# Fitting a nanobody to a DUF1048 protein

How does a binder cover an oily patch ringed with negative charge? That is the problem posed by this site on a DUF1048 domain-containing protein from an unclassified Amycolatopsis. Its helices display phenylalanine, leucine and isoleucine, which favour burial, beside aspartate and glutamate, which need water or a polar partner.

Target sequence: MGIQEAIEGKKQWRAQMARVKALPPDYRIVYKEIQKYVFKVGVLESLGEPPLSGIVDFFEEGAAAGKGALELIGADVAAFCDDLLEESRT

Starting nanobody: QVQLQESGGGLVQAGGSLRLSCAASGYEFGIIPIGWYRQAPGKEREFVAAILKSGNAYYADSVKGRFTISRDNAKNTVYLQMNSLKPEDTAVYYCAARDLFLSGYAYWGQGTQVTVSS

In silico complex, binder last:
Amino acid sequence: MGIQEAIEGKKQWRAQMARVKALPPDYRIVYKEIQKYVFKVGVLESLGEPPLSGIVDFFEEGAAAGKGALELIGADVAAFCDDLLEESRT
Amino acid sequence: QVQLQESGGGLVQAGGSLRLSCAASGYEFGIIPIGWYRQAPGKEREFVAAILKSGNAYYADSVKGRFTISRDNAKNTVYLQMNSLKPEDTAVYYCAARDLFLSGYAYWGQGTQVTVSS
Repeated sequence: MGIQEAIEGKKQWRAQMARVKALPPDYRIVYKEIQKYVFKVGVLESLGEPPLSGIVDFFEEGAAAGKGALELIGADVAAFCDDLLEESRT
Repeated sequence: QVQLQESGGGLVQAGGSLRLSCAASGYEFGIIPIGWYRQAPGKEREFVAAILKSGNAYYADSVKGRFTISRDNAKNTVYLQMNSLKPEDTAVYYCAARDLFLSGYAYWGQGTQVTVSS
């Protein structure tokens, strides 16, 4: 990883973390659980994107629609993660 | 290649109903949210409704209680039942499948016009 790429990656990571921090508290908790689960079963290294950036978009949309995080994805976060990882492989 | 095809748009009187369909080819609906978005002339595209494989659905405040999204996995099709239509609902309606891994990426249909006359 070159110096310019490292700077850009750090900048993208900070921007994503700022978006996560701006989510309602229940969404922040669920995001952290998803992140923890994905790292536990395997690390998916992104080529030029922070991992789970599409989840942040999805959560922002659901929150704006007045849904709680578990109302959106279901109460079983691990089951949601399993489905997500299964679709990522196909 | 993924293609989404909207149908069911048209002209309807205020208070009337329409049912939009979004049929997919080259892609089976999975956990990825499938949703409806709309764009009125001179306005930005806005979220209307979305549904997950589980059947969990969510709606913009402006359509809650009037619109119902549903899916038929056997037909690989998502529906938007629009009741109690208002002139403010006039827009081009787009079906989209959101990517949960890449920010900002989605597959879009060509759009179907809905016009609600007062």

All structures and binding effects here are computed, not measured, and may be mistaken. Residues are numbered sequentially along each chain, without an antibody numbering scheme. Every substitution is in the binder, whose binding loops are CDR1, CDR2 and CDR3. Each mutant is compared with the baseline, meaning the best design so far.

## 1. A57W and L100E

Problem: Do A57W and L100E compromise binding relative to the starting design?

Solution: Yes, severely, by prediction, and the mutant cannot be placed reliably on the target. In the baseline, the backbone of CDR2's Ala57 hydrogen-bonds to target Lys67, while CDR3's Leu100 rests against target Ile55, Phe58 and Leu84. Burying a carboxylate there is probably costly, though the bulky tryptophan may share the blame.

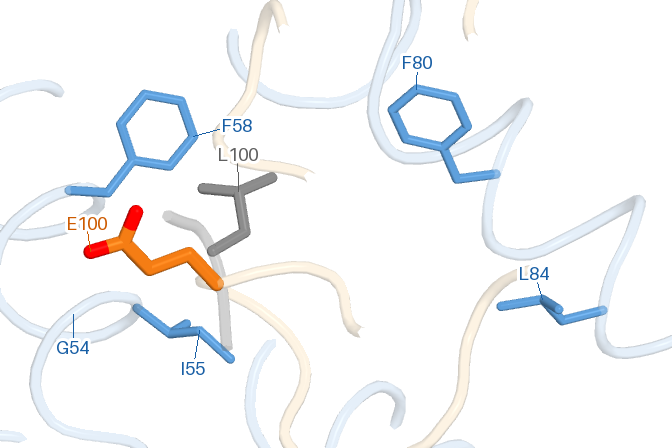
L100E near target Ile55, Phe58 and Leu84, with the old side chain gray, the new one orange and target residues blue. Dashes in these pictures mark polar contacts in a single prediction; the description keeps to bonds found in a majority of the models.

## 2. G30N

Problem: What's the verdict on G30N?

Solution: Unfavourable, with much weaker predicted binding. Gly30 in CDR1 only grazes target Glu87, so its contacts do not explain why the mutant lacks a dependable pose. With these neighbours, the loop may need glycine's backbone freedom.

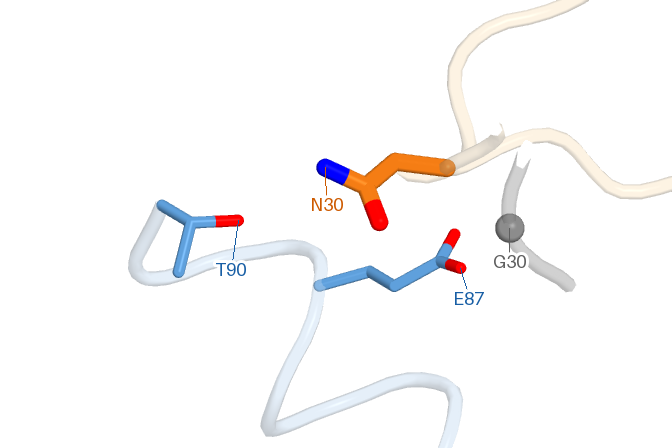
G30N laid onto the earlier design's pose, near target Glu87 and Thr90.

## 3. G30Y

Problem: What is the net effect on binding when the baseline receives G30Y?

Solution: A large predicted loss. Again no credible complex emerges. An aromatic ring may be hard to accommodate where the loop, as currently built, passes target Glu87.

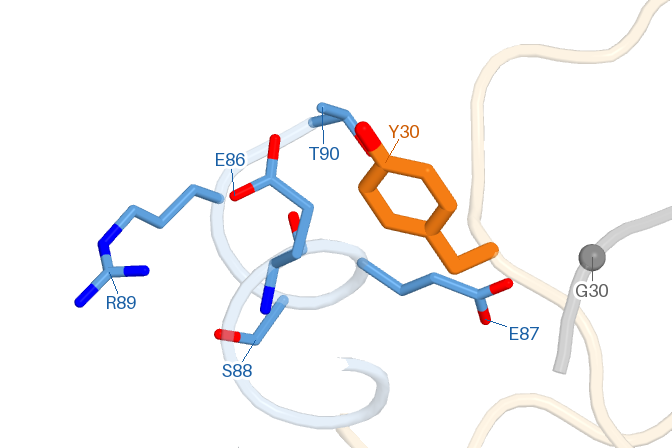
G30Y laid onto the earlier design's pose, beside target residues Glu86 through Thr90.

## 4. I31S, P33G, L52I and G104A

Problem: Do I31S, P33G, L52I and G104A compromise binding?

Solution: Yes, predicted binding falls sharply, and the pose becomes uncertain. In the baseline, binder Ile31 lies against target Phe80, Asp83, Leu84 and Glu87. Binder Pro33 and Leu52 meet target Phe58, and the backbone of binder Gly104 bonds to target Asp57. Serine and glycine plausibly strip away nonpolar cover, but no single substitution is isolated.

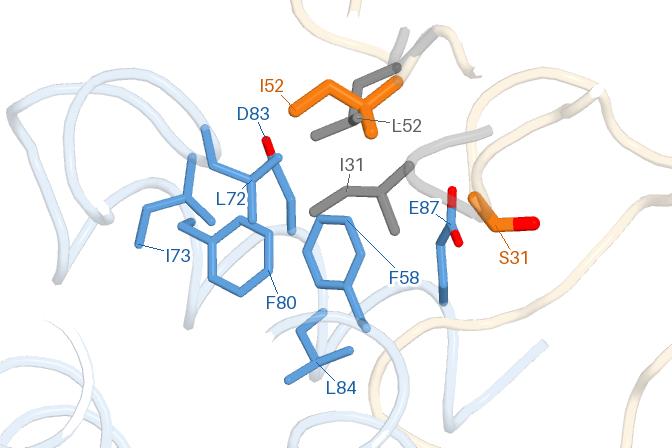
I31S and L52I laid onto the earlier design's pose, near target Phe58, Phe80 and Leu84.

## 5. E28L and L102E

Problem: What's the verdict on E28L with L102E?

Solution: Favourable: predicted binding improves, and this mutant becomes the baseline. CDR1's Glu28 has no lasting contact, whereas Leu28 brushes target Glu86 and Ser88. CDR3's position 102 skims target Ser53 and Gly54 before and after.

The bigger changes come with a shift in pose. Binder Tyr27 and Phe29 now reach target Glu87 and Leu85 respectively, and binder Gly30 forms a backbone hydrogen bond with target Leu84, while binder Ile31 leaves target Phe80, Asp83 and Leu84. Removing a negative charge may let CDR1 approach this acidic stretch, although either substitution could be responsible.

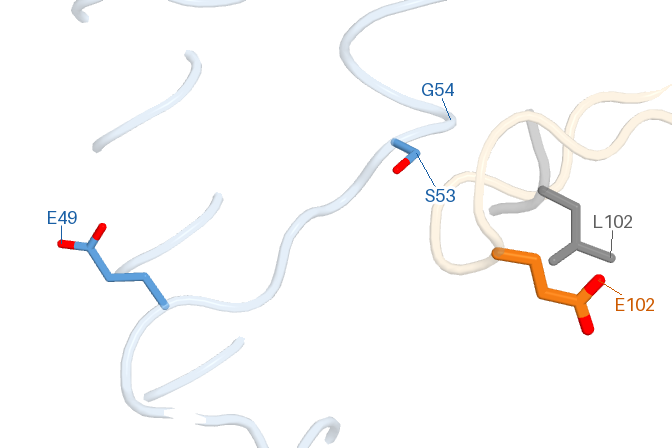
L102E near target Glu49, Ser53 and Gly54.

## 6. L52F and S54Y

Problem: What is the net effect of adding L52F and S54Y?

Solution: A large loss in predicted binding. In the baseline's CDR2, Leu52 nestles among target Phe58, Ile73 and Phe80, and Ser54 just reaches target Asp83. Two aromatic rings may overcrowd this area, but the mutant offers no trustworthy structure to check.

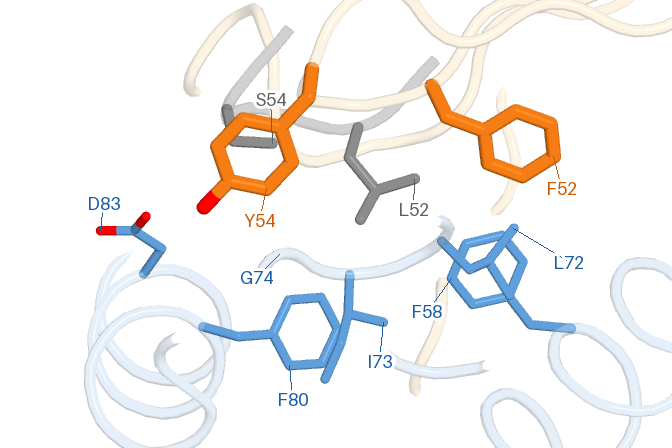
L52F and S54Y near target Phe58, Ile73, Phe80 and Asp83.

## 7. L100M

Problem: Does L100M compromise binding relative to the baseline?

Solution: No, it's a predicted improvement, and it is carried forward. Met100 keeps leucine's contacts with target Ile55 and Leu84 and adds backbone hydrogen bonds with target Gly54 and Ile55. Binder Tyr105 also gains a hydrogen bond to target Glu61. In this pose, the flexible, unbranched side chain may help the CDR3 backbone settle against the helix.

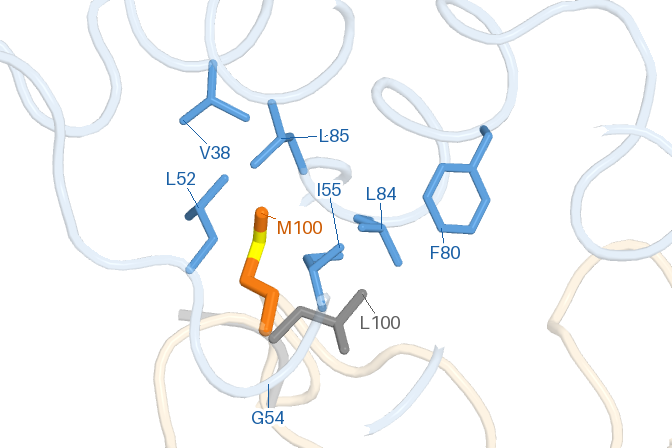
L100M among target Gly54, Ile55, Phe80 and Leu84.

## 8. P33N, R98L, M100L and E102R

Problem: What's the verdict on P33N, R98L, M100L and E102R together?

Solution: Unfavourable, with far weaker predicted binding and no reliable pose. In the baseline, binder Arg98 lies across target Phe58 and forms salt bridges with target Asp57 and Glu61, which leucine cannot do. That makes R98L a natural suspect. However, the other substitutions also alter contact sites: binder Pro33 meets target Phe58, and binder Met100 and Glu102 bond to the backbone of target Gly54.

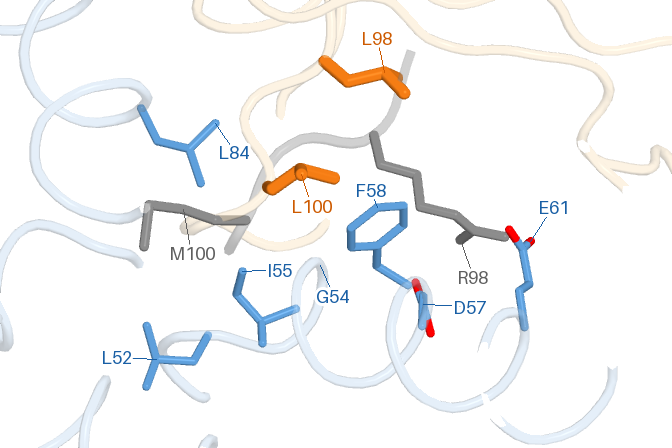
M100L and R98L near target Ile55, Asp57, Phe58 and Glu61.

## 9. F29G, G30N, Y59S and D99N

Problem: What is the net effect of combining F29G, G30N, Y59S and D99N?

Solution: A net gain in predicted binding, so all four enter the baseline. Binder position 29 releases target Leu85, and position 30 trades its backbone bond with target Leu84 for one to Glu87. Binder positions 59 and 99 remain marginal contacts. The pose shifts, returning binder Ile31 to target Phe80, Asp83 and Leu84, at the cost of packing by binder Tyr27 and Ile32.

Recall that G30N alone fares badly in mutant 2. The new glycine at 29 may supply the flexibility surrendered at 30, though other residues differ too. A substitution's effect can depend on its company.

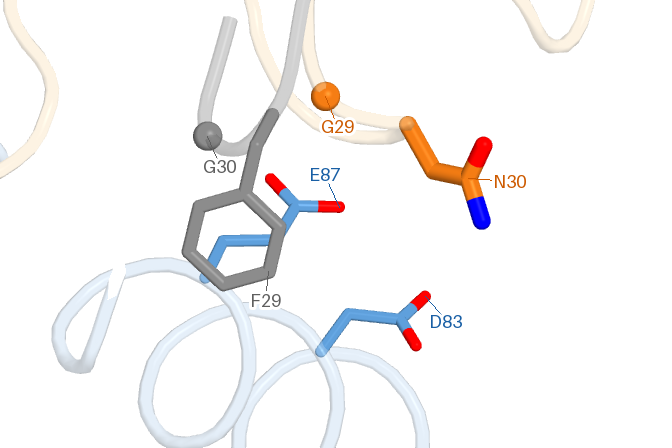
F29G and G30N near target Asp83 and Glu87, with the old binder laid onto the new pose.

## 10. N56G and E102D

Problem: Do N56G and E102D compromise binding?

Solution: Yes, the predicted loss is large. CDR2's Asn56 hydrogen-bonds to the backbone of target Glu71 and Leu72, whereas glycine holds no stable contact. Binder Asp102 gains contacts with target Gly48 and Glu49, and binder Phe101 moves its backbone bonding from target Gly48 to Ser53 and Gly54. Losing the asparagine anchor is the likelier cause, but the CDR3 rearrangement may contribute.

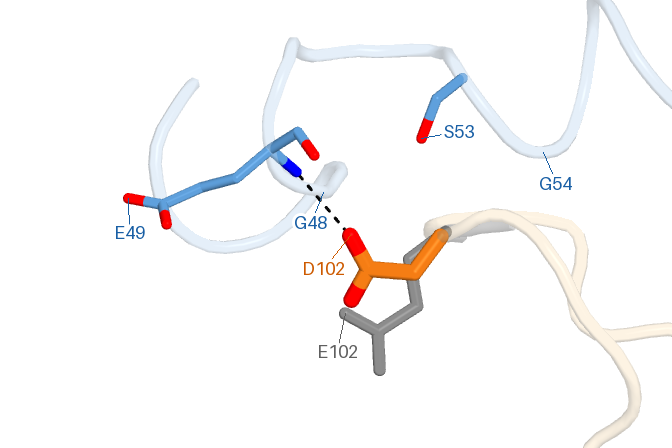
E102D near target Gly48, Glu49, Ser53 and Gly54.

## 11. N30R, S59Y, M100L and E102L

Problem: What's the verdict on N30R, S59Y, M100L and E102L?

Solution: Unfavourable: modelled binding is much weaker. Binder Arg30 replaces the backbone bond to target Glu87 with a salt bridge to target Asp83. Binder Leu100 adds contact with target Ile55, binder Leu102 leans on target Glu49, and position 59 stays peripheral. Meanwhile, binder Phe101 leaves target Leu47 and Gly48 for target Leu52. That displacement may matter, but the contacts give no clear explanation. New interactions need not add up to a better design.

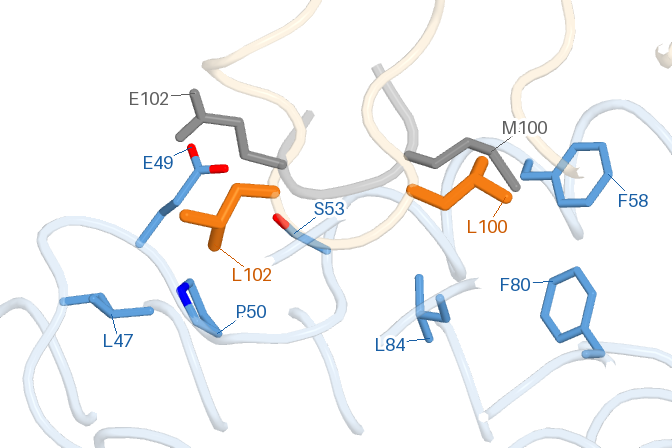
M100L and E102L near target Leu47, Glu49, Phe58 and Phe80.

## 12. S103G

Problem: What is the net effect when the baseline receives S103G?

Solution: A net gain in computed binding, and Gly103 is kept. Serine's hydrogen bonds to target Ser53 and Asp57 give way to light contact. In return, binder Phe101 gains backbone bonds to target Ser53 and Gly54, and binder Arg98 presses against target Glu61, although binder Met100 loses target Phe80. Glycine may let CDR3 bend so that its neighbours fit better.

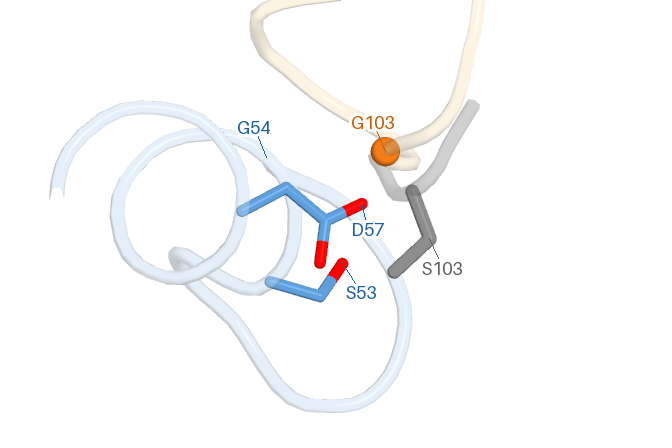
S103G beside target Ser53, Gly54 and Asp57.

## 13. S59V and M100F

Problem: Do S59V and M100F compromise binding?

Solution: Yes, they are predicted to weaken it greatly. Binder Met100 rests on target Phe58, and Phe100 additionally reaches target Gly54, Ile55 and Leu84. Yet the contacts just gained by binder Arg98 and Phe101 disappear, suggesting that the rigid ring displaces the loop. Position 59 still only grazes target Ala65, though an effect of valine cannot be excluded.

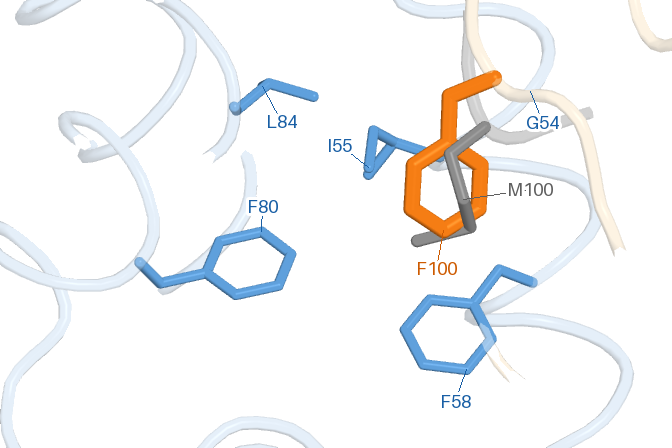
M100F among target Gly54, Ile55, Phe58 and Leu84.

## 14. M100L

Problem: What's the verdict on M100L alone?

Solution: Neutral. Predicted binding is about unchanged, and Met100 stays. Both side chains lie against target Phe58, although the mutant loses the backbone bond from binder Ile31 to target Glu87. Methionine's advantage in mutant 7 apparently depends on that earlier sequence and pose.

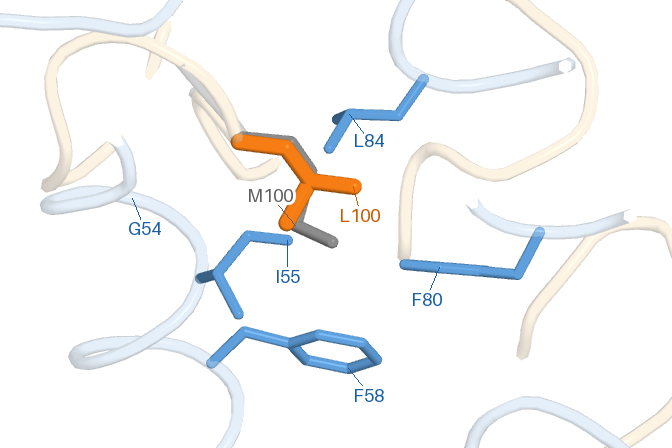
M100L near target Ile55, Phe58, Phe80 and Leu84.

## 15. A50T

Problem: What is the net effect of A50T?

Solution: A large loss in expected binding. Alanine and threonine at this CDR2 position both make only slight contact with target Glu61, so the contacts leave the result unexplained. Possibly the branched side chain crowds the binder residues gathered around that glutamate.

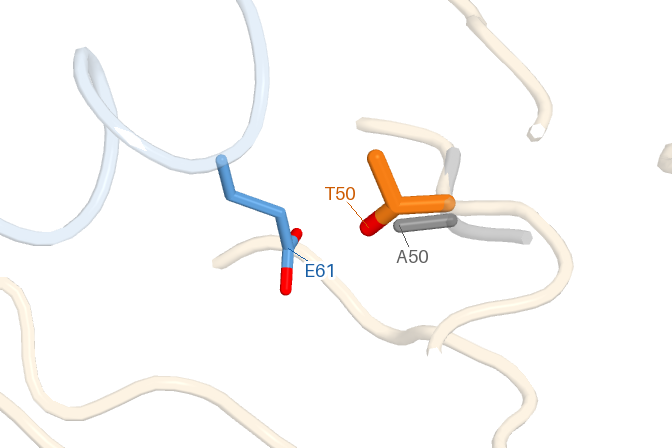
A50T beside target Glu61.

## 16. P33R

Problem: Does P33R compromise binding relative to the baseline?

Solution: Yes, predicted binding drops steeply. Arg33 retains proline's contact with target Phe58 and adds a salt bridge to target Glu61, but the pose shifts. Binder Ile31 loses target Phe80 and Leu84, and binder Asn30 loses its bond to target Glu87. New CDR1 contacts, including binder Ile32 with target Asp83 and Leu84, apparently fail to compensate. Since binder Arg98 already pairs with target Glu61, another arginine may offer little.

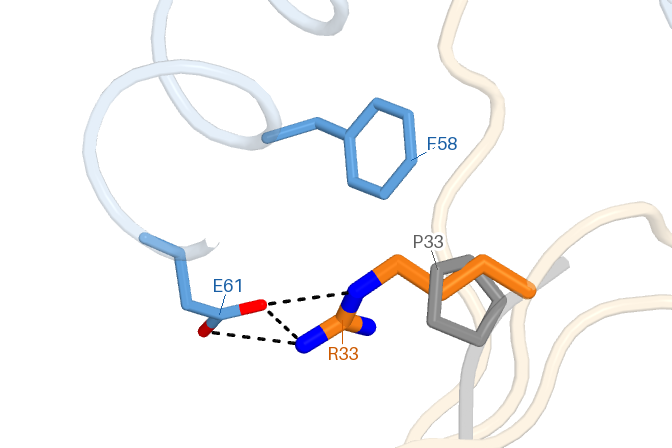
P33R near target Phe58 and Glu61.

## 17. N30Q

Problem: What's the verdict on N30Q?

Solution: Neutral, with about the same predicted binding, so Asn30 remains. Both residues bond to target Glu87 through their own backbone, which probably explains why a slightly longer amide side chain matters little.

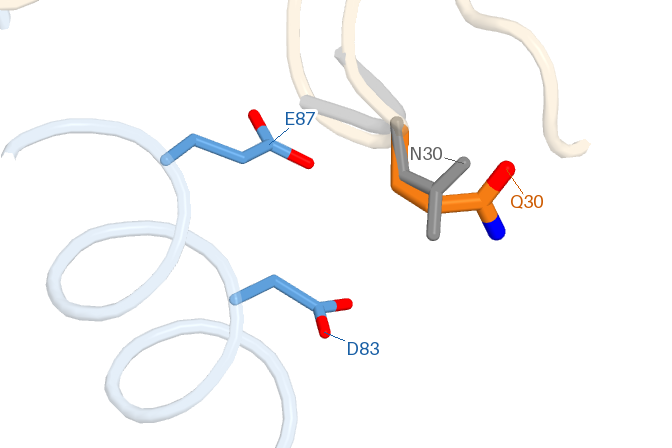
N30Q near target Asp83 and Glu87.

## What this target wants

The best design is mutant 12, which carries E28L, F29G, G30N, Y59S, D99N, L100M, L102E and S103G. It is predicted to bind far better than the start, and its interface is modelled with confidence.

Final sequence: QVQLQESGGGLVQAGGSLRLSCAASGYLGNIIPIGWYRQAPGKEREFVAAILKSGNAYSADSVKGRFTISRDNAKNTVYLQMNSLKPEDTAVYYCAARNMFEGGYAYWGQGTQVTVSS

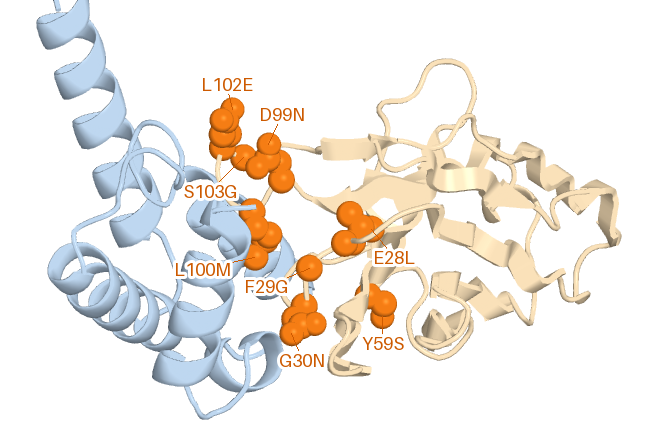
The final complex, with the target pale blue, the binder pale orange and side chains that differ from the start shown as orange spheres.

The predictions favour nonpolar cover of the right size. Binder Pro33, Leu52 and Met100 surround target Phe58, binder Ile31 covers target Phe80 and Leu84, and binder Phe101 reaches target Leu47 and Leu84. Position 100 accepts methionine or leucine, while glutamate and phenylalanine appear there only in poorly faring combinations.

Around that core, the favoured designs keep their polar partners. Target Glu61 takes a salt bridge from binder Arg98, hydrogen bonds from binder Tyr37 and Tyr58, and cover from binder Phe47. Tyr58 also spreads across target Phe58, Ala65 and Leu72, while the amide of binder Asn56 holds the target backbone. The importance of these residues is inferred from contacts, since none is substituted alone.

Finally, the predictions favour small residues where fit seems delicate: alanine at binder position 50, glycine at 103, and either asparagine or glutamine at 30 in the loop that carries Gly29. They argue against added bulk in CDR2, against arginine at 33, and against gaining a salt bridge or extra packing at the expense of well-seated neighbours.